Biochemist: What is the starting design, and how does it sit on its target?

The target is an ester cyclase from Actinomycetes, possibly just one domain: MTNPKTIALASFRIIESGDEELAERIIAPEFVNDEADDDPDDTDRQLQGPAGFLATSRWLRSAFSELRFEHEHTLAEGDTVLAVTTMTGTHSGVFNSIQPTGIPIRHKQVHIFALADGRITRHRAVRDDLGLLLQLGWNPTGGHQDPRDHESTPPQ

The design is a 72-residue minibinder: GIAEEMARIYEKNLKRYEELVKLLTPMMKNASKEDREIIIEILKFLLDSYPYYFSRELEEFEDAVEDSEDDD

Predicted structure:
């Protein structure tokens, strides 16, 4: 008799640990992760059902050690749950072509889950990617961290 | 390069931000006072990440919360 908010929050335990039994229990066989097309070379994350969810777990755990999700708020309306979270971990592997920095990160995210029959059927997310890149030492205002910038008059 | 990847990420996040606002609108109509405050926190998160795009939506939602508060 687990409510939609509890099911959505439990899914983060799957991401943190790769818990296959929990994935089979709460991730629908028809599950689709809309975020999986962010990396066209990672087709395992595009797999339907628990397998795709578990592939996302392996991907994130390969990039961040001590991966955890801290939850601030949840909202539910009908079969939709929004989870306001902060993803934390240490940047210890390659992430989106960025070599490991060893920096502990805090990455604010809002996750959007659709549920049916007590199982998650769809996932989308909004993430503070600018905030993450700033933590990793990237300067978004002009790329001035690269000493070989060839622009003749950089924007101010 | 990284700059081009950042541009793609920014555009994708903008699309997701728009989708999130579309989800939040019907939620506001039926939300408790507590849930409306959470919706405002989500909109503030979006504004911090993309301040020029969502400021009008935030003002509209804050006005709706203030109009519905019992102790205002």
């Amino acid at each position: 008799m687990t409510n939609p908010k509890t099911i959505a929050l439990a899914s983060f335990r799957i991401i943190e640990s790769g818990d296959e039994e929990l994935a089979e229990r709460i991730i629908a066989p028809e599950f689709v992760n809309d975020e999986a097309d962010d990396d066209p070379d990672d087709t395992d994350r595009q797999l339907q059902g628990p397998a795709g969810f578990l592939a996302t777990s392996r991907w994130l755990r390969s990039a961040f050690s001590e991966l955890r999700f801290e939850h601030e708020h949840t909202l539910a309306e009908g079969d939709t749950v929004l989870a306001v979270t902060t993803m934390t971990g240490t940047h210890s592997g390659v992430f989106n072509s960025i070599q490991p920095t060893g920096i502990p990160i805090r990455h604010k995210q809002v996750h959007i889950f659709a549920l049916a029959d007590g199982r998650i059927t769809r996932h989308r997310a909004v993430r503070d990617d600018l905030g993450l890149l700033l933590q990793l030492g990237w300067n978004p205002t002009g790329g001035h961290q690269d000493p070989r910038d060839h622009e003749s008059t950089p924007p101010q | 390069g990284i700059a081009e990847e950042m541009a793609r990420i920014y555009e994708k996040n903008l699309k997701r931000y728009e989708e999130l606002v579309k989800l939040l609108t019907p939620m506001m109509k039926n939300a408790s006072k507590e849930d409306r405050e959470i919706i405002i926190e989500i909109l503030k998160f979006l504004l911090d990440s993309y301040p020029y795009y969502f400021s009008r939506e935030l003002e509209e939602f804050e006005d709706a919360v203030e109009d519905s508060e019992d102790d205002d």

Structural biologist: All structures and outcomes here come from computation, not measurement. The binder lays two helices across the target's strands. In helix 1, I2, M6 and I9 meet the target around D129, L133 and W138. The binder's K12, R16 and E19 form salt bridges, N13 makes hydrogen bonds, and L20, L23, L24 and M27 cover a mostly nonpolar patch around target L82 and I112. In helix 2, I38 lies by target H73 and L75, I42 by V84, and F45 and L46 by V126.

Biochemist: Is predicted binding gained or reduced with I38F+F45Y?

Structural biologist: Reduced. Binder F38 trades target L75 for E72 and V84, keeping H73. Y45 hydrogen-bonds to target D128 and still touches K108, but leaves V110, V126 and R127 as the binder shifts. The new bond may not repay the lost packing, though either mutation could be responsible.

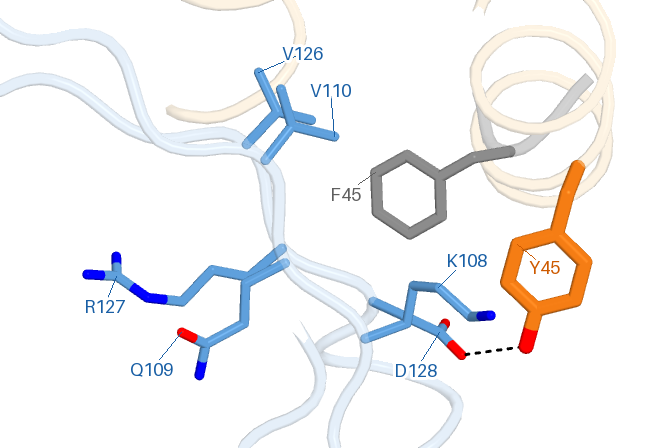
F45Y is shown with the old side chain gray, the new one orange and target residues blue, including K108, V110, V126 and D128. Only one of the repeated predictions is pictured each time, with dashes for its possible hydrogen bonds; the text follows the consensus of the predictions, so the two can differ.

Biochemist: Is I38N+S49H expected to enhance or reduce affinity?

Structural biologist: It is expected to reduce it. Binder N38 keeps target H73 and L75 and hydrogen-bonds to H73, while H49 reaches K108 and D128, where serine only grazed D128. However, binder F45 loses target V126, so polar gains may come at the expense of nonpolar contact.

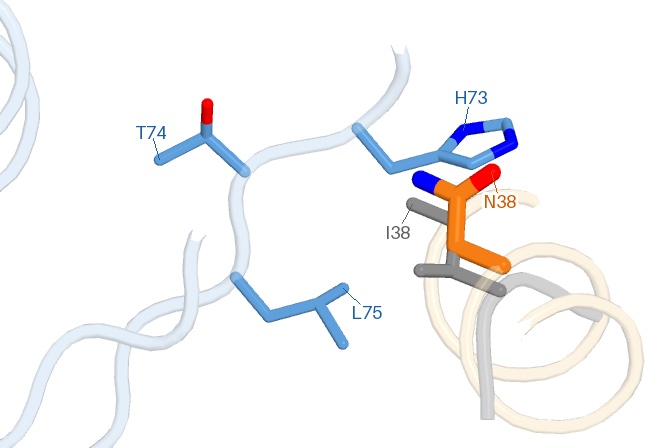
I38N is shown beside target H73, T74 and L75.

Biochemist: With F45R, would the modelled complex be more or less stable?

Structural biologist: Less stable. The binder moves, and R45 forms a salt bridge with target E72 and hydrogen bonds to T86 and the backbone of T85 and Q109. These apparently cannot replace the phenyl ring's fit against target V110 and V126 through D128.

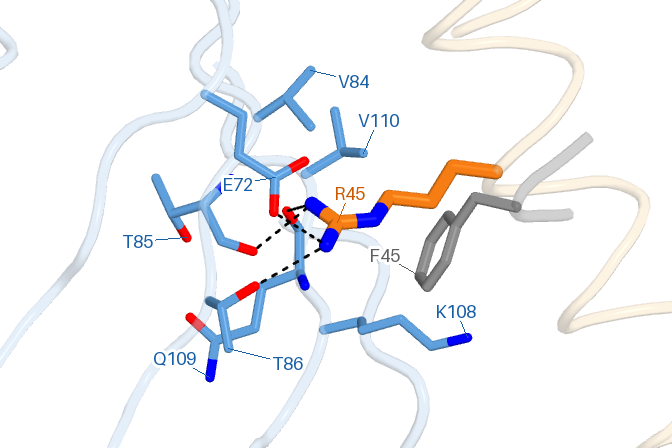
F45R is shown with target E72, T85, T86, K108 and Q109.

Biochemist: Is K12R+R16L predicted to bind more poorly than the incumbent, our best design so far?

Structural biologist: No, about equally, so the incumbent stays. Binder R12 gives up the salt bridges to target E35 and D38. L16 loses arginine's bonds to D34 and E35 but lies along target R124, A125 and V126. That packing may offset the lost charge pairs.

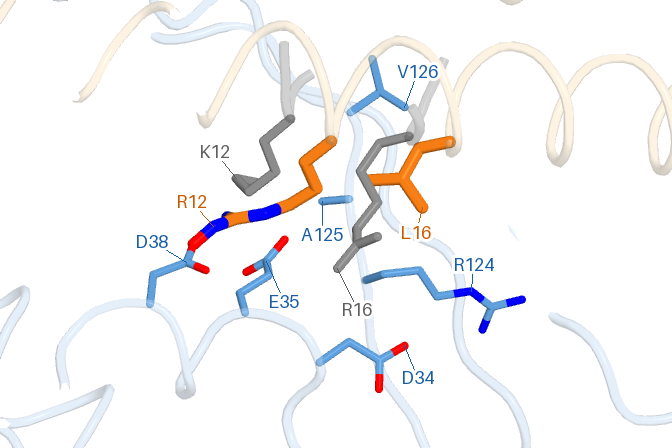
K12R+R16L is shown near target E35, D38 and R124 through V126.

Biochemist: Does K12E+R16L gain or lose binding in the prediction?

Structural biologist: It loses. Binder L16 lies much as before, but E12 finds no lasting partner, and binder N13, L20 and L23 each lose a contact. Only position 12 differs from the previous candidate, which suggests that a negative charge is unwelcome near the target's acidic E35 and D38.

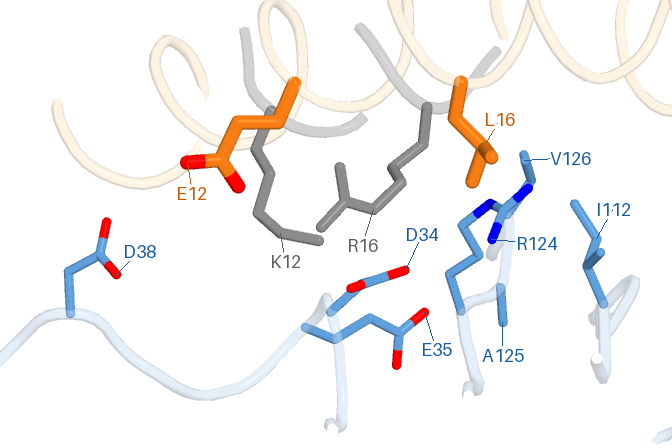
K12E+R16L is shown near target E35, D38, I112 and R124 through V126.

Biochemist: Should we expect I38Y to raise or lower affinity?

Structural biologist: To lower it. Binder Y38 keeps target H73 but leaves L75, and although binder D35 gains a hydrogen bond to H73, F45 loses target V126. The ring probably fits less well than isoleucine and disturbs how helix 2 sits.

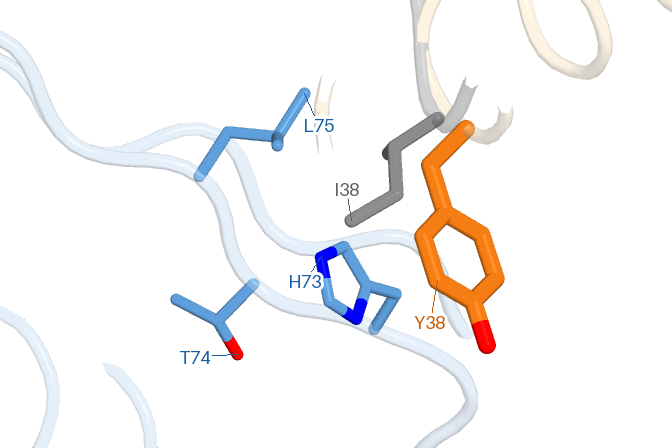
I38Y is shown beside target H73, T74 and L75.

Biochemist: Would I9M make the computed complex more or less stable?

Structural biologist: More stable, and this candidate becomes the incumbent. Binder M9 keeps isoleucine's contact with target D129 and also reaches L133, plausibly because its chain is longer and more flexible. Binder E5 picks up target N96, while K12 loses its salt bridge to E35.

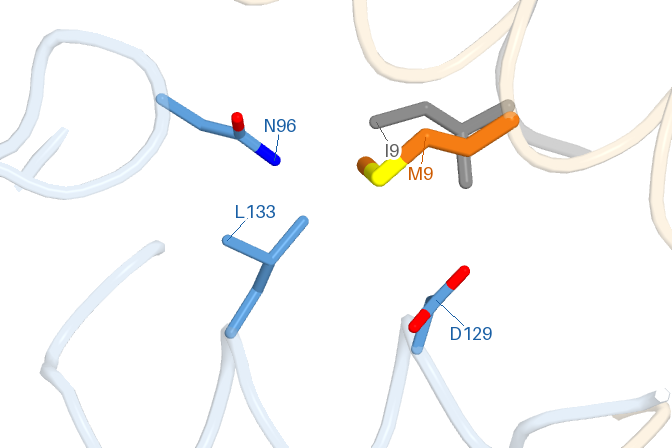
I9M is shown with target N96, D129 and L133.

Biochemist: Is E4M+S49F a poorer binder than the incumbent, as modelled?

Structural biologist: Yes, poorer. Binder position 4 has no lasting contact either way. F49 adds target K108 to serine's contact with D128, but binder F45 loses target V126 and R127. A second ring one turn away may crowd the first.

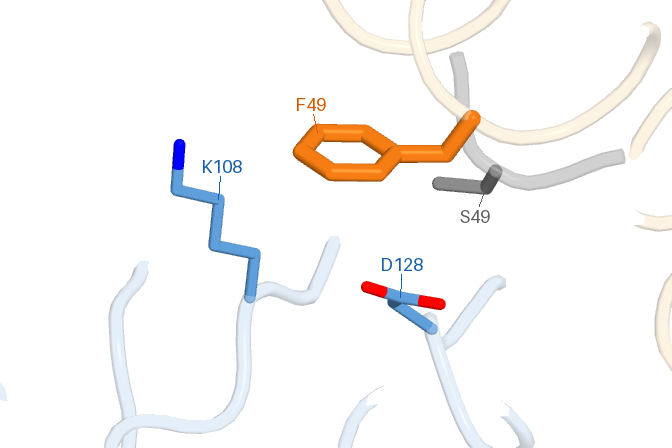
S49F is shown against target K108 and D128.

Biochemist: What about R8K+M9E: is predicted binding gained or reduced?

Structural biologist: Greatly reduced. Neither arginine nor lysine at binder position 8 holds on to the target. E9 gives up methionine's packing against target D129 and L133 and brings a negative charge close to D129, so repulsion is the likely culprit.

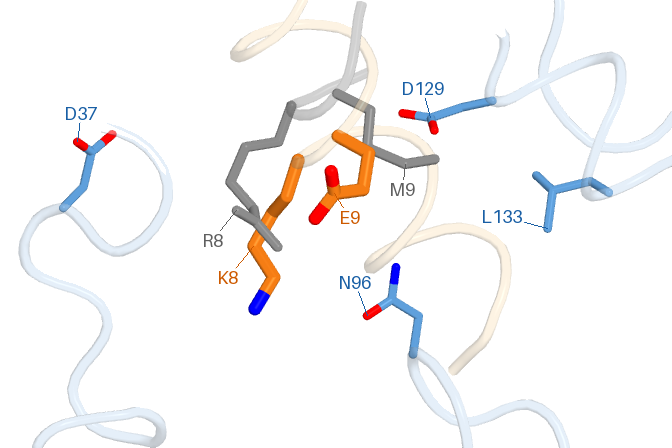
R8K+M9E is shown near target D37, N96, D129 and L133.

Biochemist: Is L24W+I39L expected to be affinity-enhancing or affinity-reducing?

Structural biologist: Strongly reducing, by prediction. Binder L39 meets target L75 more fully, but W24 loses leucine's contact with L82. Binder L20 and F45 also lose contacts, and E19 comes near the like charge of target D34. Tryptophan may be too bulky here, though it is not tested alone.

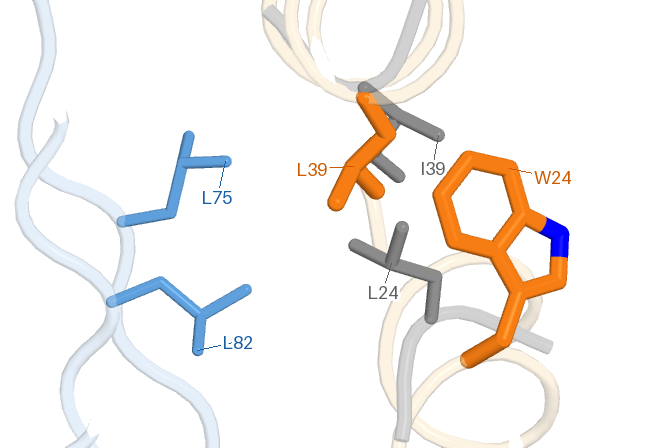
L24W+I39L is shown with target L75 and L82.

Biochemist: If F45E+S49K goes in, is the modelled complex more or less stable?

Structural biologist: Far less stable. Binder E45 forms a salt bridge with target K108, and K49 forms one with D128, but the ring's broad contact across Q109, V110 and V126 through D128 disappears. Exposed charge pairs compete with water and seem a poor substitute for that packing.

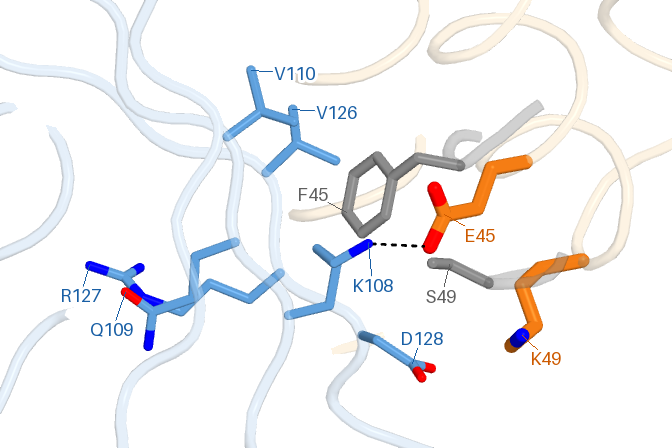
F45E+S49K is shown with target K108, V110, V126 and D128.

Biochemist: Is I2K+E19N predicted to be a poorer binder than the incumbent?

Structural biologist: Yes, much poorer. Binder K2 rests on target W138, which isoleucine only brushes in the incumbent, while N19 loses the salt bridge to target R124. Binder E5, K12 and N13 lose contacts too. Helix 1 seems to loosen, but the blame cannot be divided.

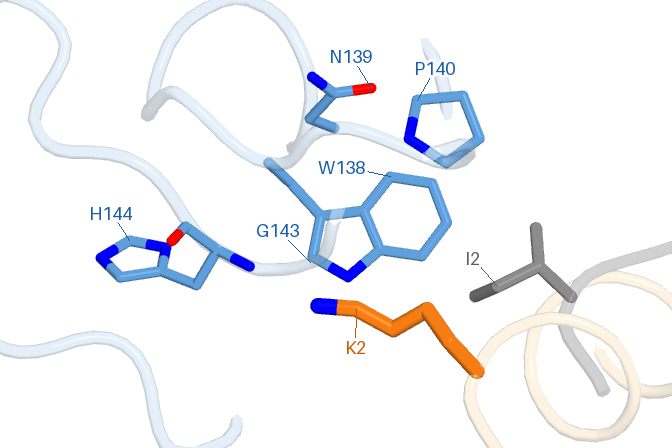
I2K is shown near target W138, N139 and P140, with the old binder laid onto the new pose.

Biochemist: Does computed binding rise or fall with L20Y+L46V?

Structural biologist: It falls sharply. Binder Y20 hydrogen-bonds to the backbone of target V110 and V126 but leaves L82, while V46 still touches V126. Binder N13 loses its bond to target D129, and E19 its bridge to R124. The larger, polar ring may push helix 1 out of position, though the smaller valine could contribute.

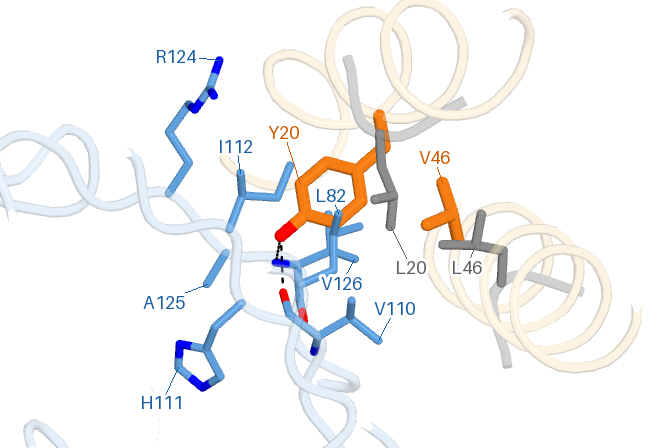
L20Y+L46V is shown with target L82, V110, I112 and V126.

Biochemist: Is M6Y+D48R expected to enhance or reduce affinity?

Structural biologist: It is expected to enhance it, and both mutations carry forward. Binder Y6 keeps methionine's contacts with target L133 and W138 and adds L130, and binder I42 gains target V110. Position 48 has no lasting contact before or after. The ring's wider nonpolar coverage is the likelier cause, but the charge reversal may matter too.

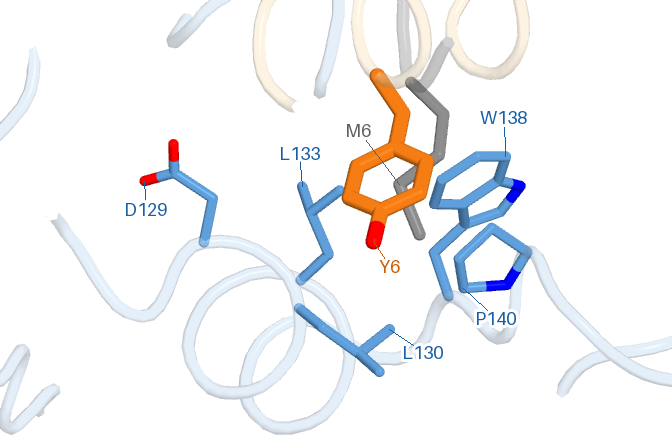
M6Y is shown against target L130, L133 and W138.

Biochemist: Would R8Y+R16N leave the predicted complex more or less stable?

Structural biologist: More stable, so both join the incumbent. Binder N16 replaces arginine's salt bridge to target E35 with a hydrogen bond, and bonds to the backbone of A125 instead of D34. Y8 makes no lasting contact, while binder Y50 gains target V126 and L23 loses I112. A short amide may fit the strand edge well, though neither mutation is isolated.

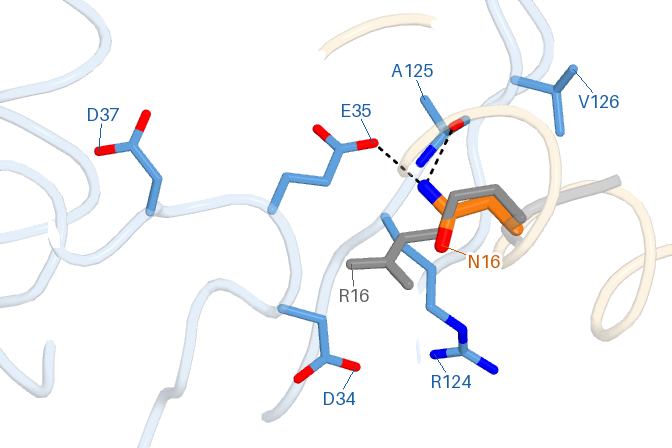
R16N is shown with target D34, E35, R124 and A125.

Biochemist: In the prediction, is E4M+D70A a poorer binder than the incumbent?

Structural biologist: No, an equivalent one, and it is not kept. Neither binder position engages the target before or after, which fits the outcome. Binder Y8 gains a hydrogen bond to target D37 without evident benefit.

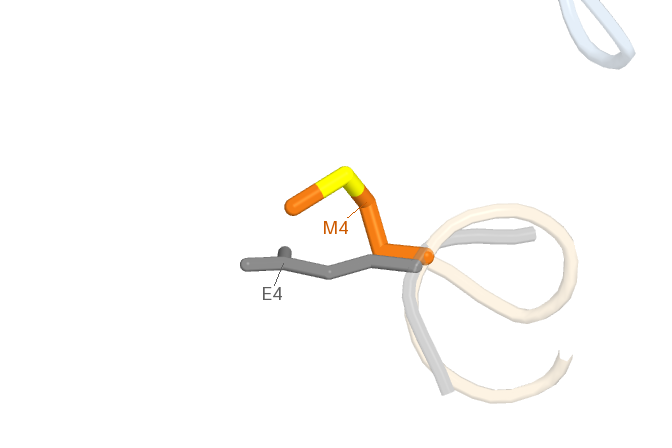
E4M is shown with no target residue close enough to draw.

Biochemist: Is modelled binding gained or reduced with E19Y+L46Q?

Structural biologist: Greatly reduced. Binder Y19 lies against target I112 and R124, where the incumbent's glutamate only skims R124, and Q46 stays on V126. Binder E5, N16 and L20 each lose a contact. An amide may suit the nonpolar V126 poorly, or the ring may displace helix 1.

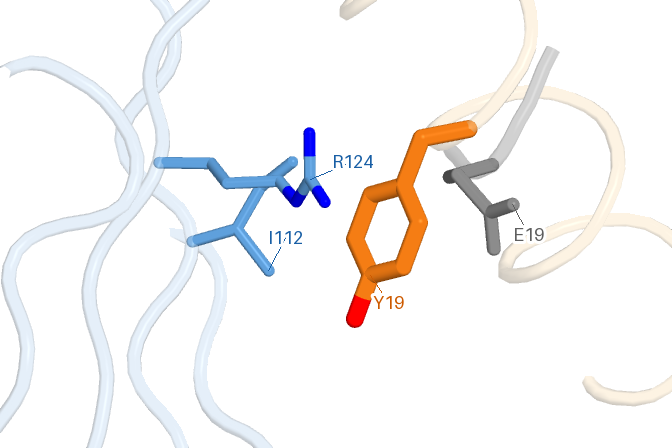
E19Y is shown beside target I112 and R124.

Biochemist: Do we expect S49F alone to enhance or reduce affinity?

Structural biologist: To reduce it. Binder F49 adds target R127 to the contact with D128, but its neighbor Y50 loses both V126 and a hydrogen bond to the R127 backbone. Binder L20 also leaves V126. Here the cost belongs to S49F, probably through crowding.

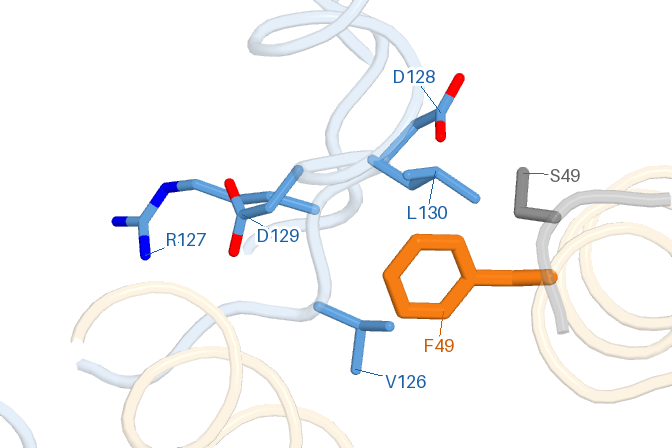
S49F is shown with target V126, R127 and D128.

Biochemist: With Y17M+S49F, is the computed complex more or less stable?

Structural biologist: Less stable. Binder M17 only grazes target V126, as tyrosine did, and F49 touches D128, as serine did. Binder E41 gains a salt bridge to target K108, but Y50 again loses V126 and the R127 backbone. Y17M does not rescue S49F.

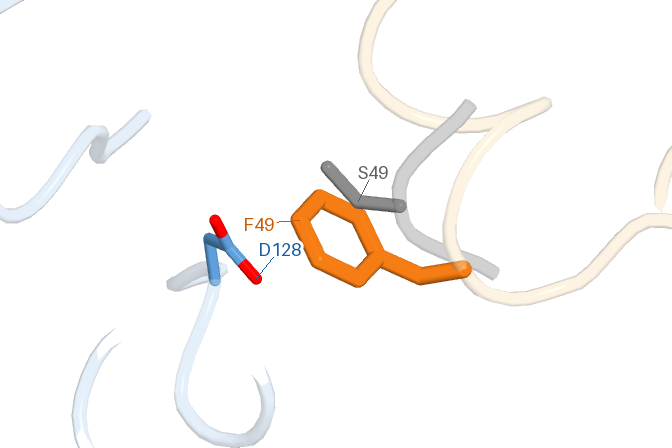
S49F is shown next to target D128.

Biochemist: Which design is best overall?

Structural biologist: The one carrying M6Y+R8Y+I9M+R16N+D48R. It is predicted to bind far better than the start, with a confidently modelled interface.

Its sequence is: GIAEEYAYMYEKNLKNYEELVKLLTPMMKNASKEDREIIIEILKFLLRSYPYYFSRELEEFEDAVEDSEDDD

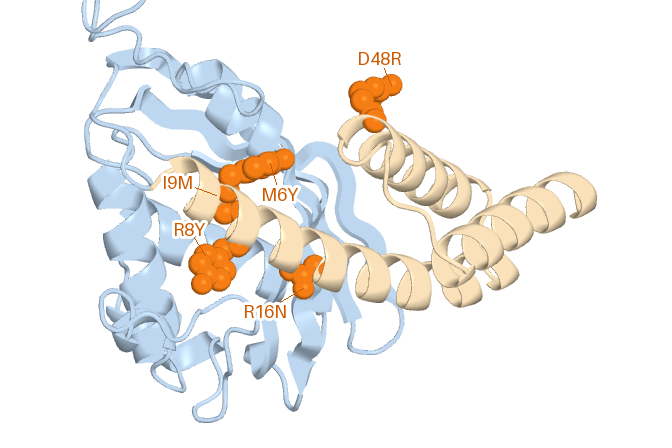
The final complex is shown with the target pale blue, the binder pale orange and side chains that differ from the start as orange spheres.

Biochemist: So what does this target want from a binder?

Structural biologist: The predictions favor a nonpolar core with well-placed hydrogen bonds at its edge. In helix 1, they favor an aromatic Y6 against target L130, L133 and W138, and a flexible, uncharged M9 by D129. Binder N13 and N16 bond to the target's backbone at R127 and A125, and to D129 and E35. Leucines at 20 and 24 cover the patch around target L82, and E19 is worth keeping, since both candidates replacing it fare much worse, albeit with other mutations.

In helix 2, they favor isoleucine at 38, phenylalanine at 45 across target V110 and V126, leucine at 46, and a small serine at 49 that seems to leave room for F45 and Y50. They disfavor acids at binder positions 9 and 12, charges at 45, and rings at 38 and 49, and probably at 20 and 24. Above all, new salt bridges or hydrogen bonds are not predicted to repay lost packing around target V126.